User: The target is a type II toxin-antitoxin system RelE/ParE family toxin from Nitrobacteraceae.

Target sequence: MQLRYSRYVRSDLDTIWDTIAPHGVFTADAWLDKIEARFAQLLQFPYSAPIHSEIAANARALVVERWLVIYSVTSDSVDIIRVVDGARDLSRLDLPTD

Starting nanobody, numbered sequentially along its chain: QVKLEESGGGSVQTGGSLRLTCAASGRTDIIGITGWFRQAPGKEREFVSGIAKRLNFTGYADSVKGRFTISRDNAKNTVDLQMNSLKPEDTAIYYCAAGRRWDGEWEEEDFDYWGQGTQVTVSS

A model of the two together, with the target as the first chain:
Amino acid sequence: MQLRYSRYVRSDLDTIWDTIAPHGVFTADAWLDKIEARFAQLLQFPYSAPIHSEIAANARALVVERWLVIYSVTSDSVDIIRVVDGARDLSRLDLPTD
Amino acid sequence: QVKLEESGGGSVQTGGSLRLTCAASGRTDIIGITGWFRQAPGKEREFVSGIAKRLNFTGYADSVKGRFTISRDNAKNTVDLQMNSLKPEDTAIYYCAAGRRWDGEWEEEDFDYWGQGTQVTVSS
């Protein structure tokens, strides 16, 4: 079982970093480290977060404080799709095709 | 502070392979990006490949894509550059460099710590 990241995830994490960094660069880095640690937890417990079919078929969302880790599970991977602010309108979220 | 030590350089024939290793010591907890740069005689130093701690994101110069592979070993605090299908144009001093954070570009200004360099020579 391996982690895979969509093409949006780097930019999503940069956006989160930019939101936090005016209040402390080390705080911003610490939150990104915490979010990444939750990705590793999903490898052990891939079905631990509820299904959110309104986002996409077989999509799941893990809450990390203010943020949602949107992911899916295949036979050999946990695919991290997006990491977004939980207040965001998820119906307008760009998702990777295929 | 951070110290970087390159190893694995040497001479090979065209089409050969070499594996460079960058070993980091000291304050390795502050390293967020590691990169390889190279400088051929009479030329400016250029980016070869980089790896970010965040998501293990990697980057390659167009001239080395498909031939070079960068990887990181957290247990050993090393970053390796596997160089395959080497060409005479790859002859240069190769430098390991480290910085705190990748901001979407692999600029020399993003790298605060530099190794002393290791010579790679590819003969015809």

Reply: Every structure and binding verdict here comes from computation rather than experiment.

User: What does p.Arg54Leu/p.Asp103Pro do to the nanobody?

Reply: Computed binding goes down. These mutations lie in the binding loops CDR2 and CDR3, but neither design has a reliable placement on the target, so contacts cannot explain the drop. The starting sequence remains the current lead.

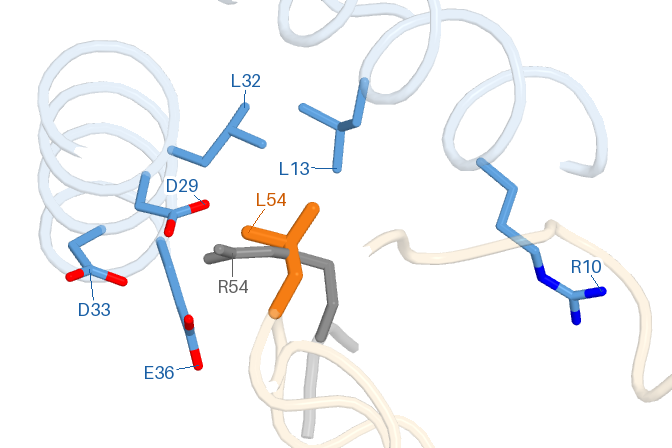
The p.Arg54Leu site is shown with the old side chain in gray, the new one in orange, and target residues including Asp29, Asp33 and Glu36 in blue. In every panel, a dashed line is a polar contact in that particular model; a bond that most other predictions lack is treated as absent in the text.

User: What about p.Arg54Glu?

Reply: Predicted binding is weaker. This reverses a charge in CDR2, with no dependable binding geometry to interpret.

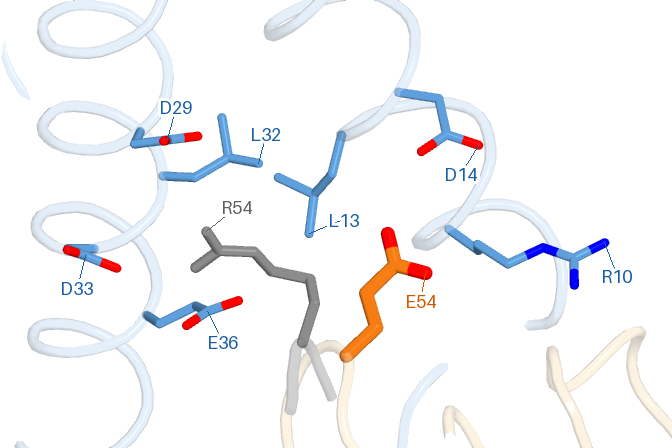
The p.Arg54Glu mutation appears with target Arg10, Asp29, Asp33 and Glu36.

User: And p.Leu55Ser, next door?

Reply: It is computed to be unfavorable. A hydrophobic side chain becomes small and polar, but its partners are uncertain.

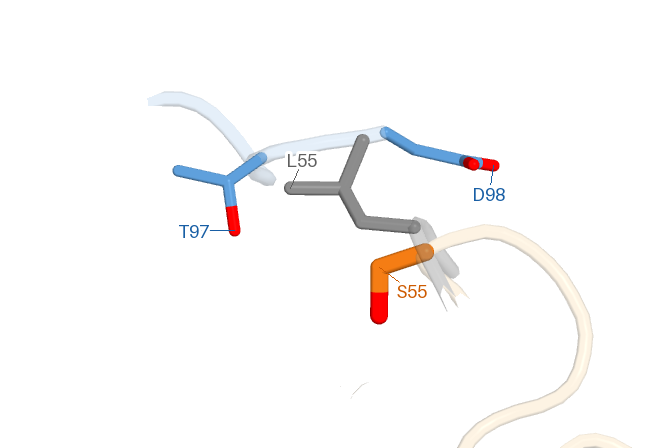
The old binder is overlaid on the p.Leu55Ser pose, with target Thr97 and Asp98.

User: How does p.Arg54His fare?

Reply: It is predicted to diminish binding. Histidine is shorter than arginine and mostly neutral, and the nanobody's placement stays unresolved.

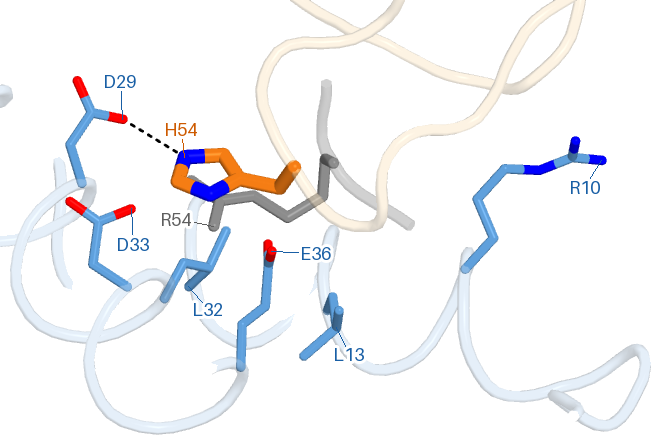
This view shows p.Arg54His with target Asp29, Leu32, Asp33 and Glu36.

User: What happens with p.Arg54Tyr/p.Trp102Phe?

Reply: Computed binding goes down. CDR2 trades a charge for an aromatic ring while a CDR3 aromatic shrinks, and no trustworthy contacts separate their effects.

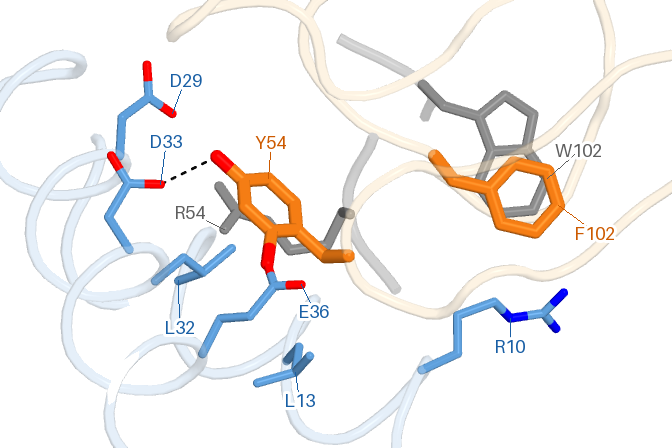
The p.Arg54Tyr/p.Trp102Phe pair is drawn with target Arg10, Leu13, Leu32 and Glu36.

User: And p.Arg54Ile?

Reply: It is predicted to weaken binding, again without a settled placement. Since acidic, near-neutral and hydrophobic replacements all fall behind, arginine's charge or reach may matter.

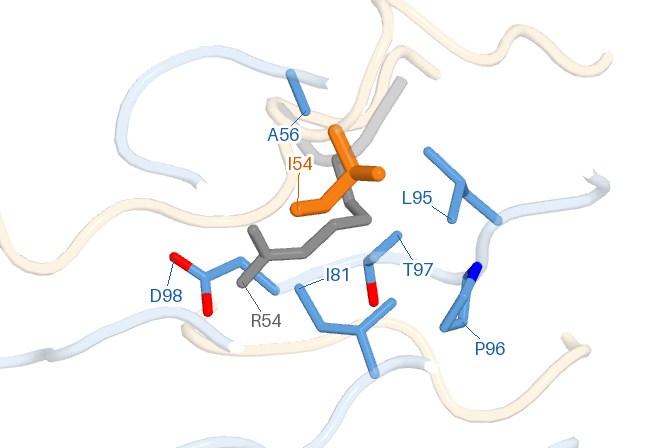
The old binder is overlaid on the p.Arg54Ile pose, with target Ala56, Ile81 and Leu95.

User: What about p.Arg54Tyr/p.Gly104Pro?

Reply: Predicted binding is weaker, so the starting sequence is still the current lead. Proline restricts the CDR3 backbone, but the complex remains uncertain and neither mutation can be blamed alone.

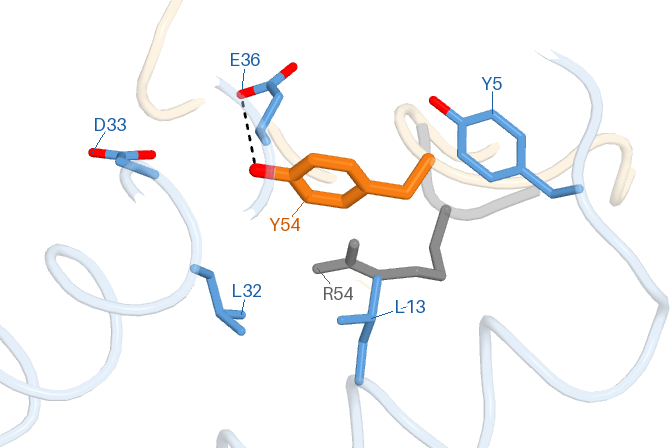
The p.Arg54Tyr site appears with target Tyr5, Leu13 and Glu36, with the old binder overlaid on the new pose.

User: What does p.Gly104Thr do?

Reply: Computed binding goes up sharply, and this becomes the current lead. The nanobody now has a credible placement, yet its Thr104 only grazes target Arg10, too little to explain the gain. Replacing flexible glycine may help CDR3 hold a suitable shape.

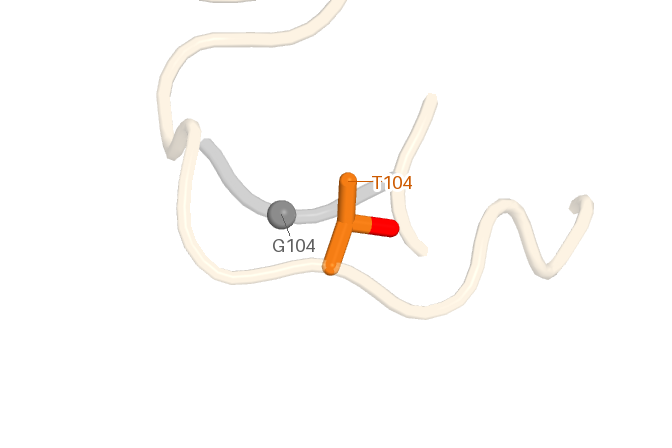
The p.Gly104Thr site is shown with no target residue close enough to draw.

User: Building on that, what about p.Gly32Arg/p.Arg101Lys?

Reply: The pair is predicted to boost binding, and both mutations are carried forward. In CDR1, Gly32 has no stable partner, whereas Arg32 forms salt bridges with target Asp14 and Asp18 and rests against target Trp17. It takes over those aspartates from binder Arg101, whose lysine replacement only brushes Asp14.

Binder Trp102 also gains a backbone hydrogen bond to target Asp14, while binder Leu55 loses touch with target Arg10. The acidic patch may be better served from position 32, though this step isolates neither mutation.

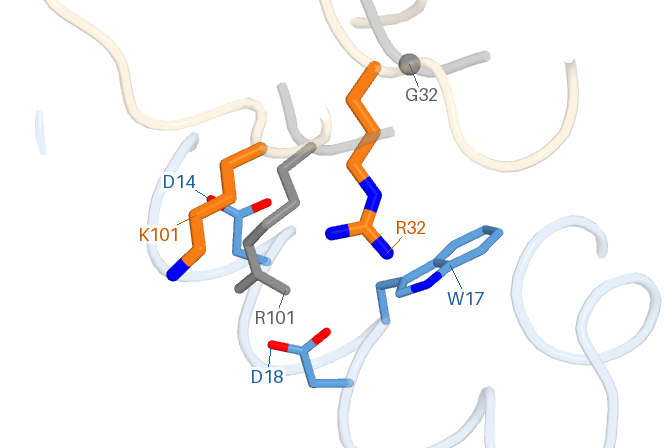
The p.Gly32Arg/p.Arg101Lys pair is shown with target Asp14, Trp17 and Asp18.

User: How does p.Glu105Pro compare?

Reply: Predicted binding is much weaker. Glu105 in CDR3 forms a salt bridge with target Arg10, while proline finds no lasting partner. Binder Arg32 also loses target Trp17, and binder Trp102 loses target Leu13 and its backbone bond to Asp14. These wider losses suggest that proline distorts the loop.

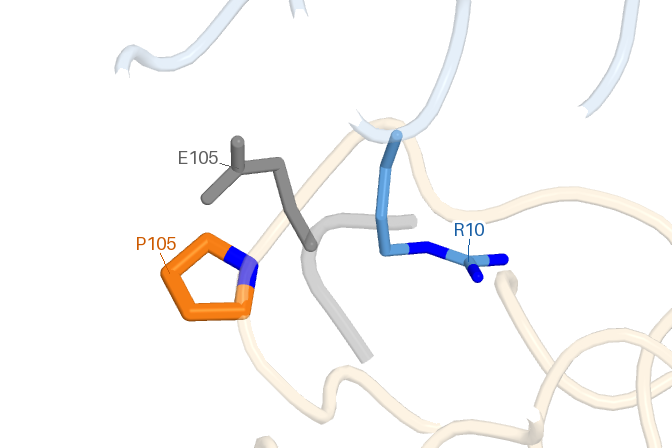
The p.Glu105Pro mutation appears with target Arg10.

User: And p.Leu55Arg/p.Glu105Ile?

Reply: This is computed to be strongly unfavorable, with no reliable placement left. In the current lead, Leu55 nestles against target Tyr5, Leu13, Glu36 and Phe39, with a backbone hydrogen bond to Glu36. That largely hydrophobic patch may tolerate a charge poorly, but the second mutation also removes the acidic partner of target Arg10, so the cause is unresolved.

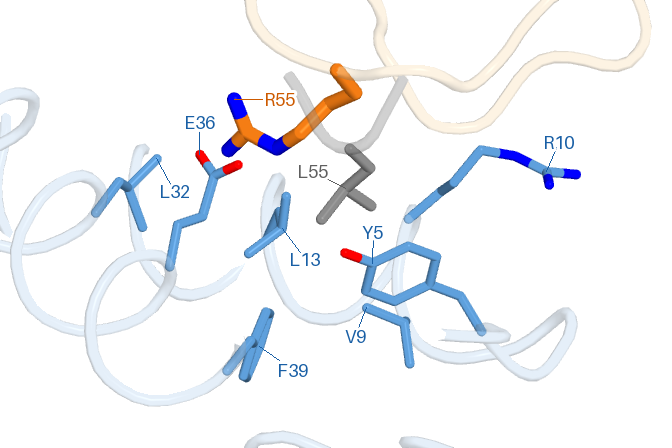
The p.Leu55Arg site is overlaid on the earlier pose, with target Tyr5, Leu13, Glu36 and Phe39.

User: What does p.Lys101Tyr do?

Reply: Computed binding goes down steeply, and the complex becomes uncertain. Binder Lys101 makes only glancing contact with target Asp14, so contacts do not explain the size of the loss. A positive charge may help near the aspartates, or a bulky ring may disturb CDR3.

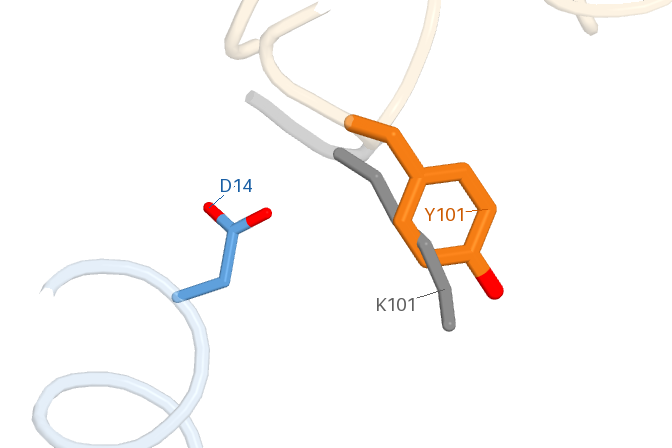
The p.Lys101Tyr mutation is drawn with target Asp14.

User: What about p.Arg54Ala?

Reply: It is predicted to weaken binding greatly. Binder Arg54 forms salt bridges with target Asp29, Asp33 and Glu36, hydrogen-bonds to that Asp29's backbone, and lies against target Leu13, Leu32 and Glu36. With alanine, no convincing placement remains. This acidic stretch of helix seems to need a long, positive side chain, consistent with the earlier replacements.

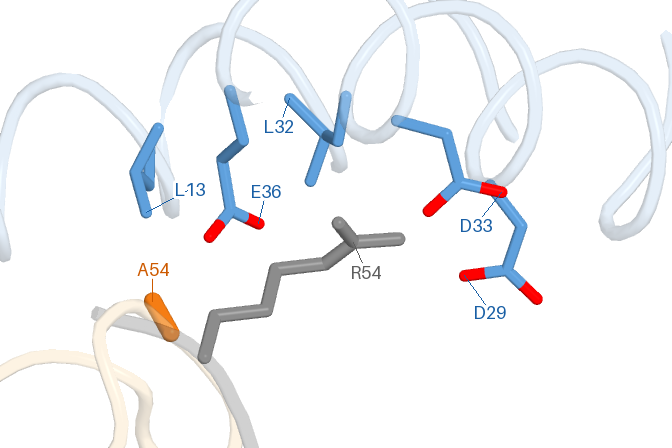
The p.Arg54Ala variant is overlaid on the earlier pose, with target Asp29, Asp33 and Glu36.

User: How does p.Leu55Val/p.Phe57Tyr fare?

Reply: Predicted binding is far weaker, and the current lead stands. Before the change, binder Leu55 sits against the patch around target Tyr5 and Leu13, and binder Phe57 leans on target Arg10. Afterward, the placement is unclear. The shorter side chain, the added hydroxyl or both could upset CDR2's fit.

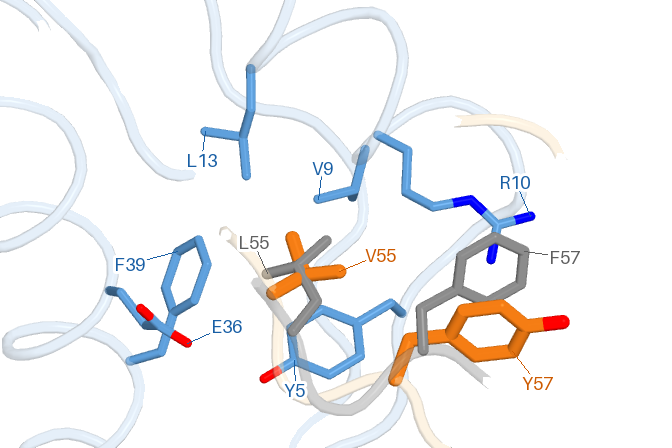
The p.Leu55Val/p.Phe57Tyr pair appears with target Tyr5, Arg10, Leu13 and Phe39.

User: And p.Trp102Tyr?

Reply: It is predicted to strengthen binding and joins the current lead. Tyrosine keeps this CDR3 position's contacts with target Arg10, Leu13 and Asp14, including the backbone hydrogen bond, but gives up Trp17 and Leu32. Binder Leu55 gains target Val9 and Arg10 while losing its packing against Glu36. The smaller ring may let the neighboring loop settle more comfortably against the helix.

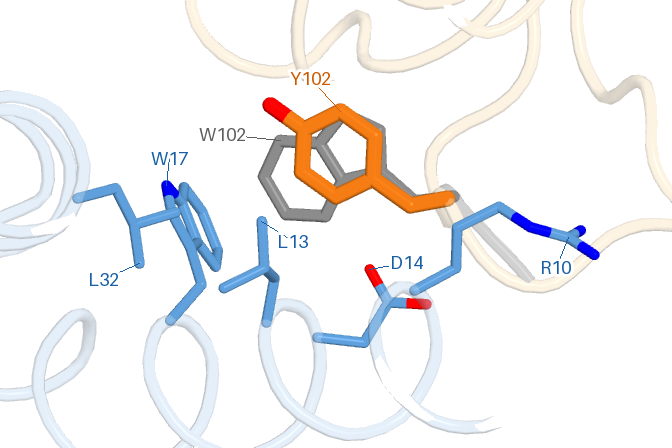
The p.Trp102Tyr mutation is shown with target Arg10, Leu13, Asp14, Trp17 and Leu32.

User: What does p.Leu55Val do by itself?

Reply: Computed binding goes down. Valine retains target Tyr5, Leu13 and the backbone hydrogen bond to Glu36, but no longer reaches Val9 or Arg10. Leucine stays, its extra length apparently filling this patch better.

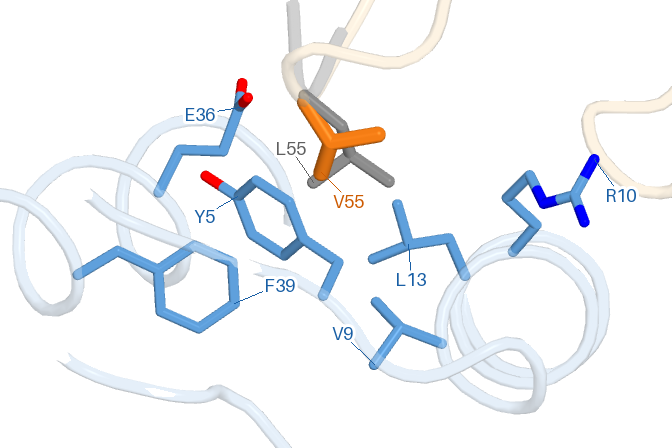
This view shows p.Leu55Val with target Tyr5, Val9, Arg10 and Leu13.

User: What about p.Glu105Gln?

Reply: Predicted binding is essentially unchanged, and the current lead keeps glutamate. Glutamine loses the salt bridge to target Arg10 and makes no persistent contact. That bridge therefore looks dispensable, which suggests that proline's earlier penalty comes mainly from its backbone constraints.

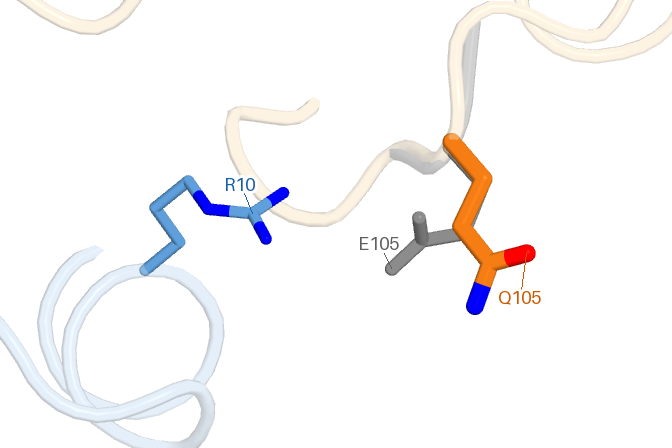
The p.Glu105Gln mutation is drawn with target Arg10.

User: And p.Leu55Gly/p.Tyr102Val?

Reply: The pair is predicted to diminish binding severely, leaving no dependable placement. It removes the leucine lying against target Tyr5, Val9, Arg10 and Leu13, and the ring lying against Arg10, Leu13 and Asp14. Lost packing is a plausible cause, though each mutation's share is unknown.

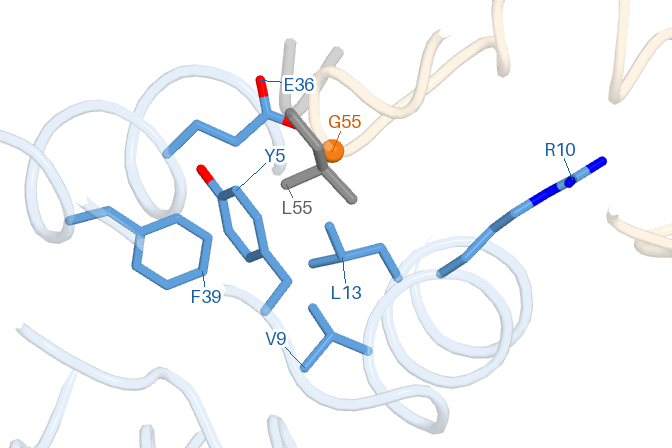
The p.Leu55Gly site appears with target Tyr5, Val9, Arg10 and Leu13.

User: What happens with p.Tyr102Pro?

Reply: It is computed to be highly unfavorable. Proline touches target Asp14 and Trp17 but loses Arg10, Leu13 and the backbone hydrogen bond to Asp14, having no amide hydrogen to donate. The nanobody shifts: its Arg32 trades target Asp14 and Asp18 for target Asp29, and its own Asp29 leaves target Val25. New contacts from binder Leu55 to target Glu36 and binder Lys101 to target Trp17 apparently cannot compensate.

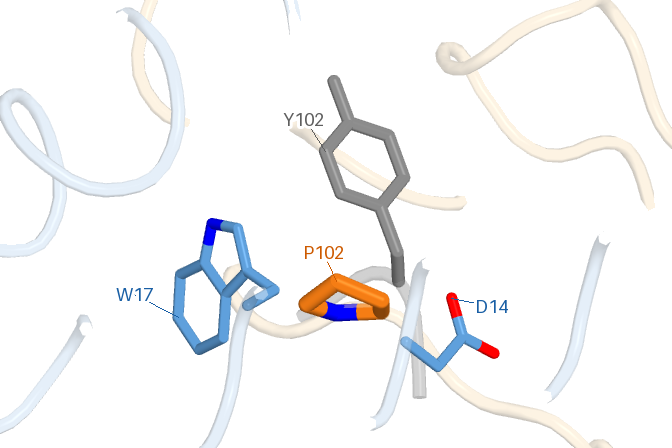
The old binder is overlaid on the p.Tyr102Pro pose, with target Asp14 and Trp17.

User: Which design is best overall?

Reply: The one carrying p.Gly32Arg/p.Arg101Lys/p.Trp102Tyr/p.Gly104Thr, whose predicted binding is far stronger than the starting nanobody's.

Its sequence: QVKLEESGGGSVQTGGSLRLTCAASGRTDIIRITGWFRQAPGKEREFVSGIAKRLNFTGYADSVKGRFTISRDNAKNTVDLQMNSLKPEDTAIYYCAAGRKYDTEWEEEDFDYWGQGTQVTVSS

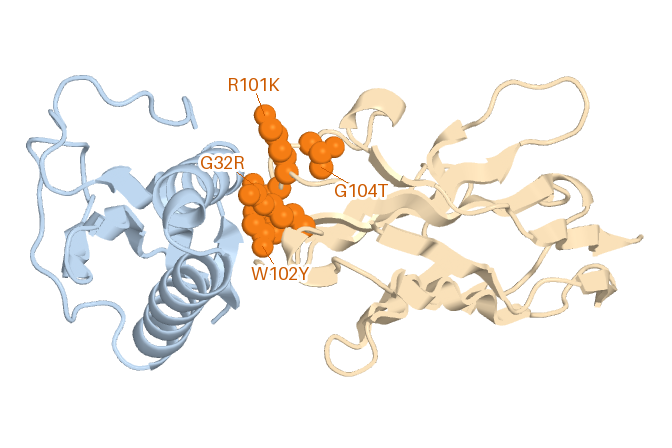
The whole complex shows the target in pale blue and the binder in pale orange, with side chains that differ from the start as orange spheres.

User: What does this target want from a binder?

Reply: The predictions favor positive side chains at two acidic patches on its helices. Binder Arg54 pairs with target Asp29, Asp33 and Glu36, while binder Arg32 pairs with target Asp14 and Asp18 and covers Trp17, with binder Lys101 nearby.

They also favor well-fitted packing around target Arg10 and Leu13, supplied by binder Leu55, Phe57 and Tyr102. Leucine is preferred to valine at 55, and tyrosine to tryptophan at 102. CDR3 adds backbone hydrogen bonds from Tyr102 and Asp103 to target Asp14 and, in the final design, from Thr104 to target Arg10. Threonine is strongly favored over glycine at 104, while glutamate and glutamine serve about equally at 105.

The predictions argue against replacing binder Arg54, shortening Leu55, putting tyrosine at 101, or introducing proline at 102 or 105.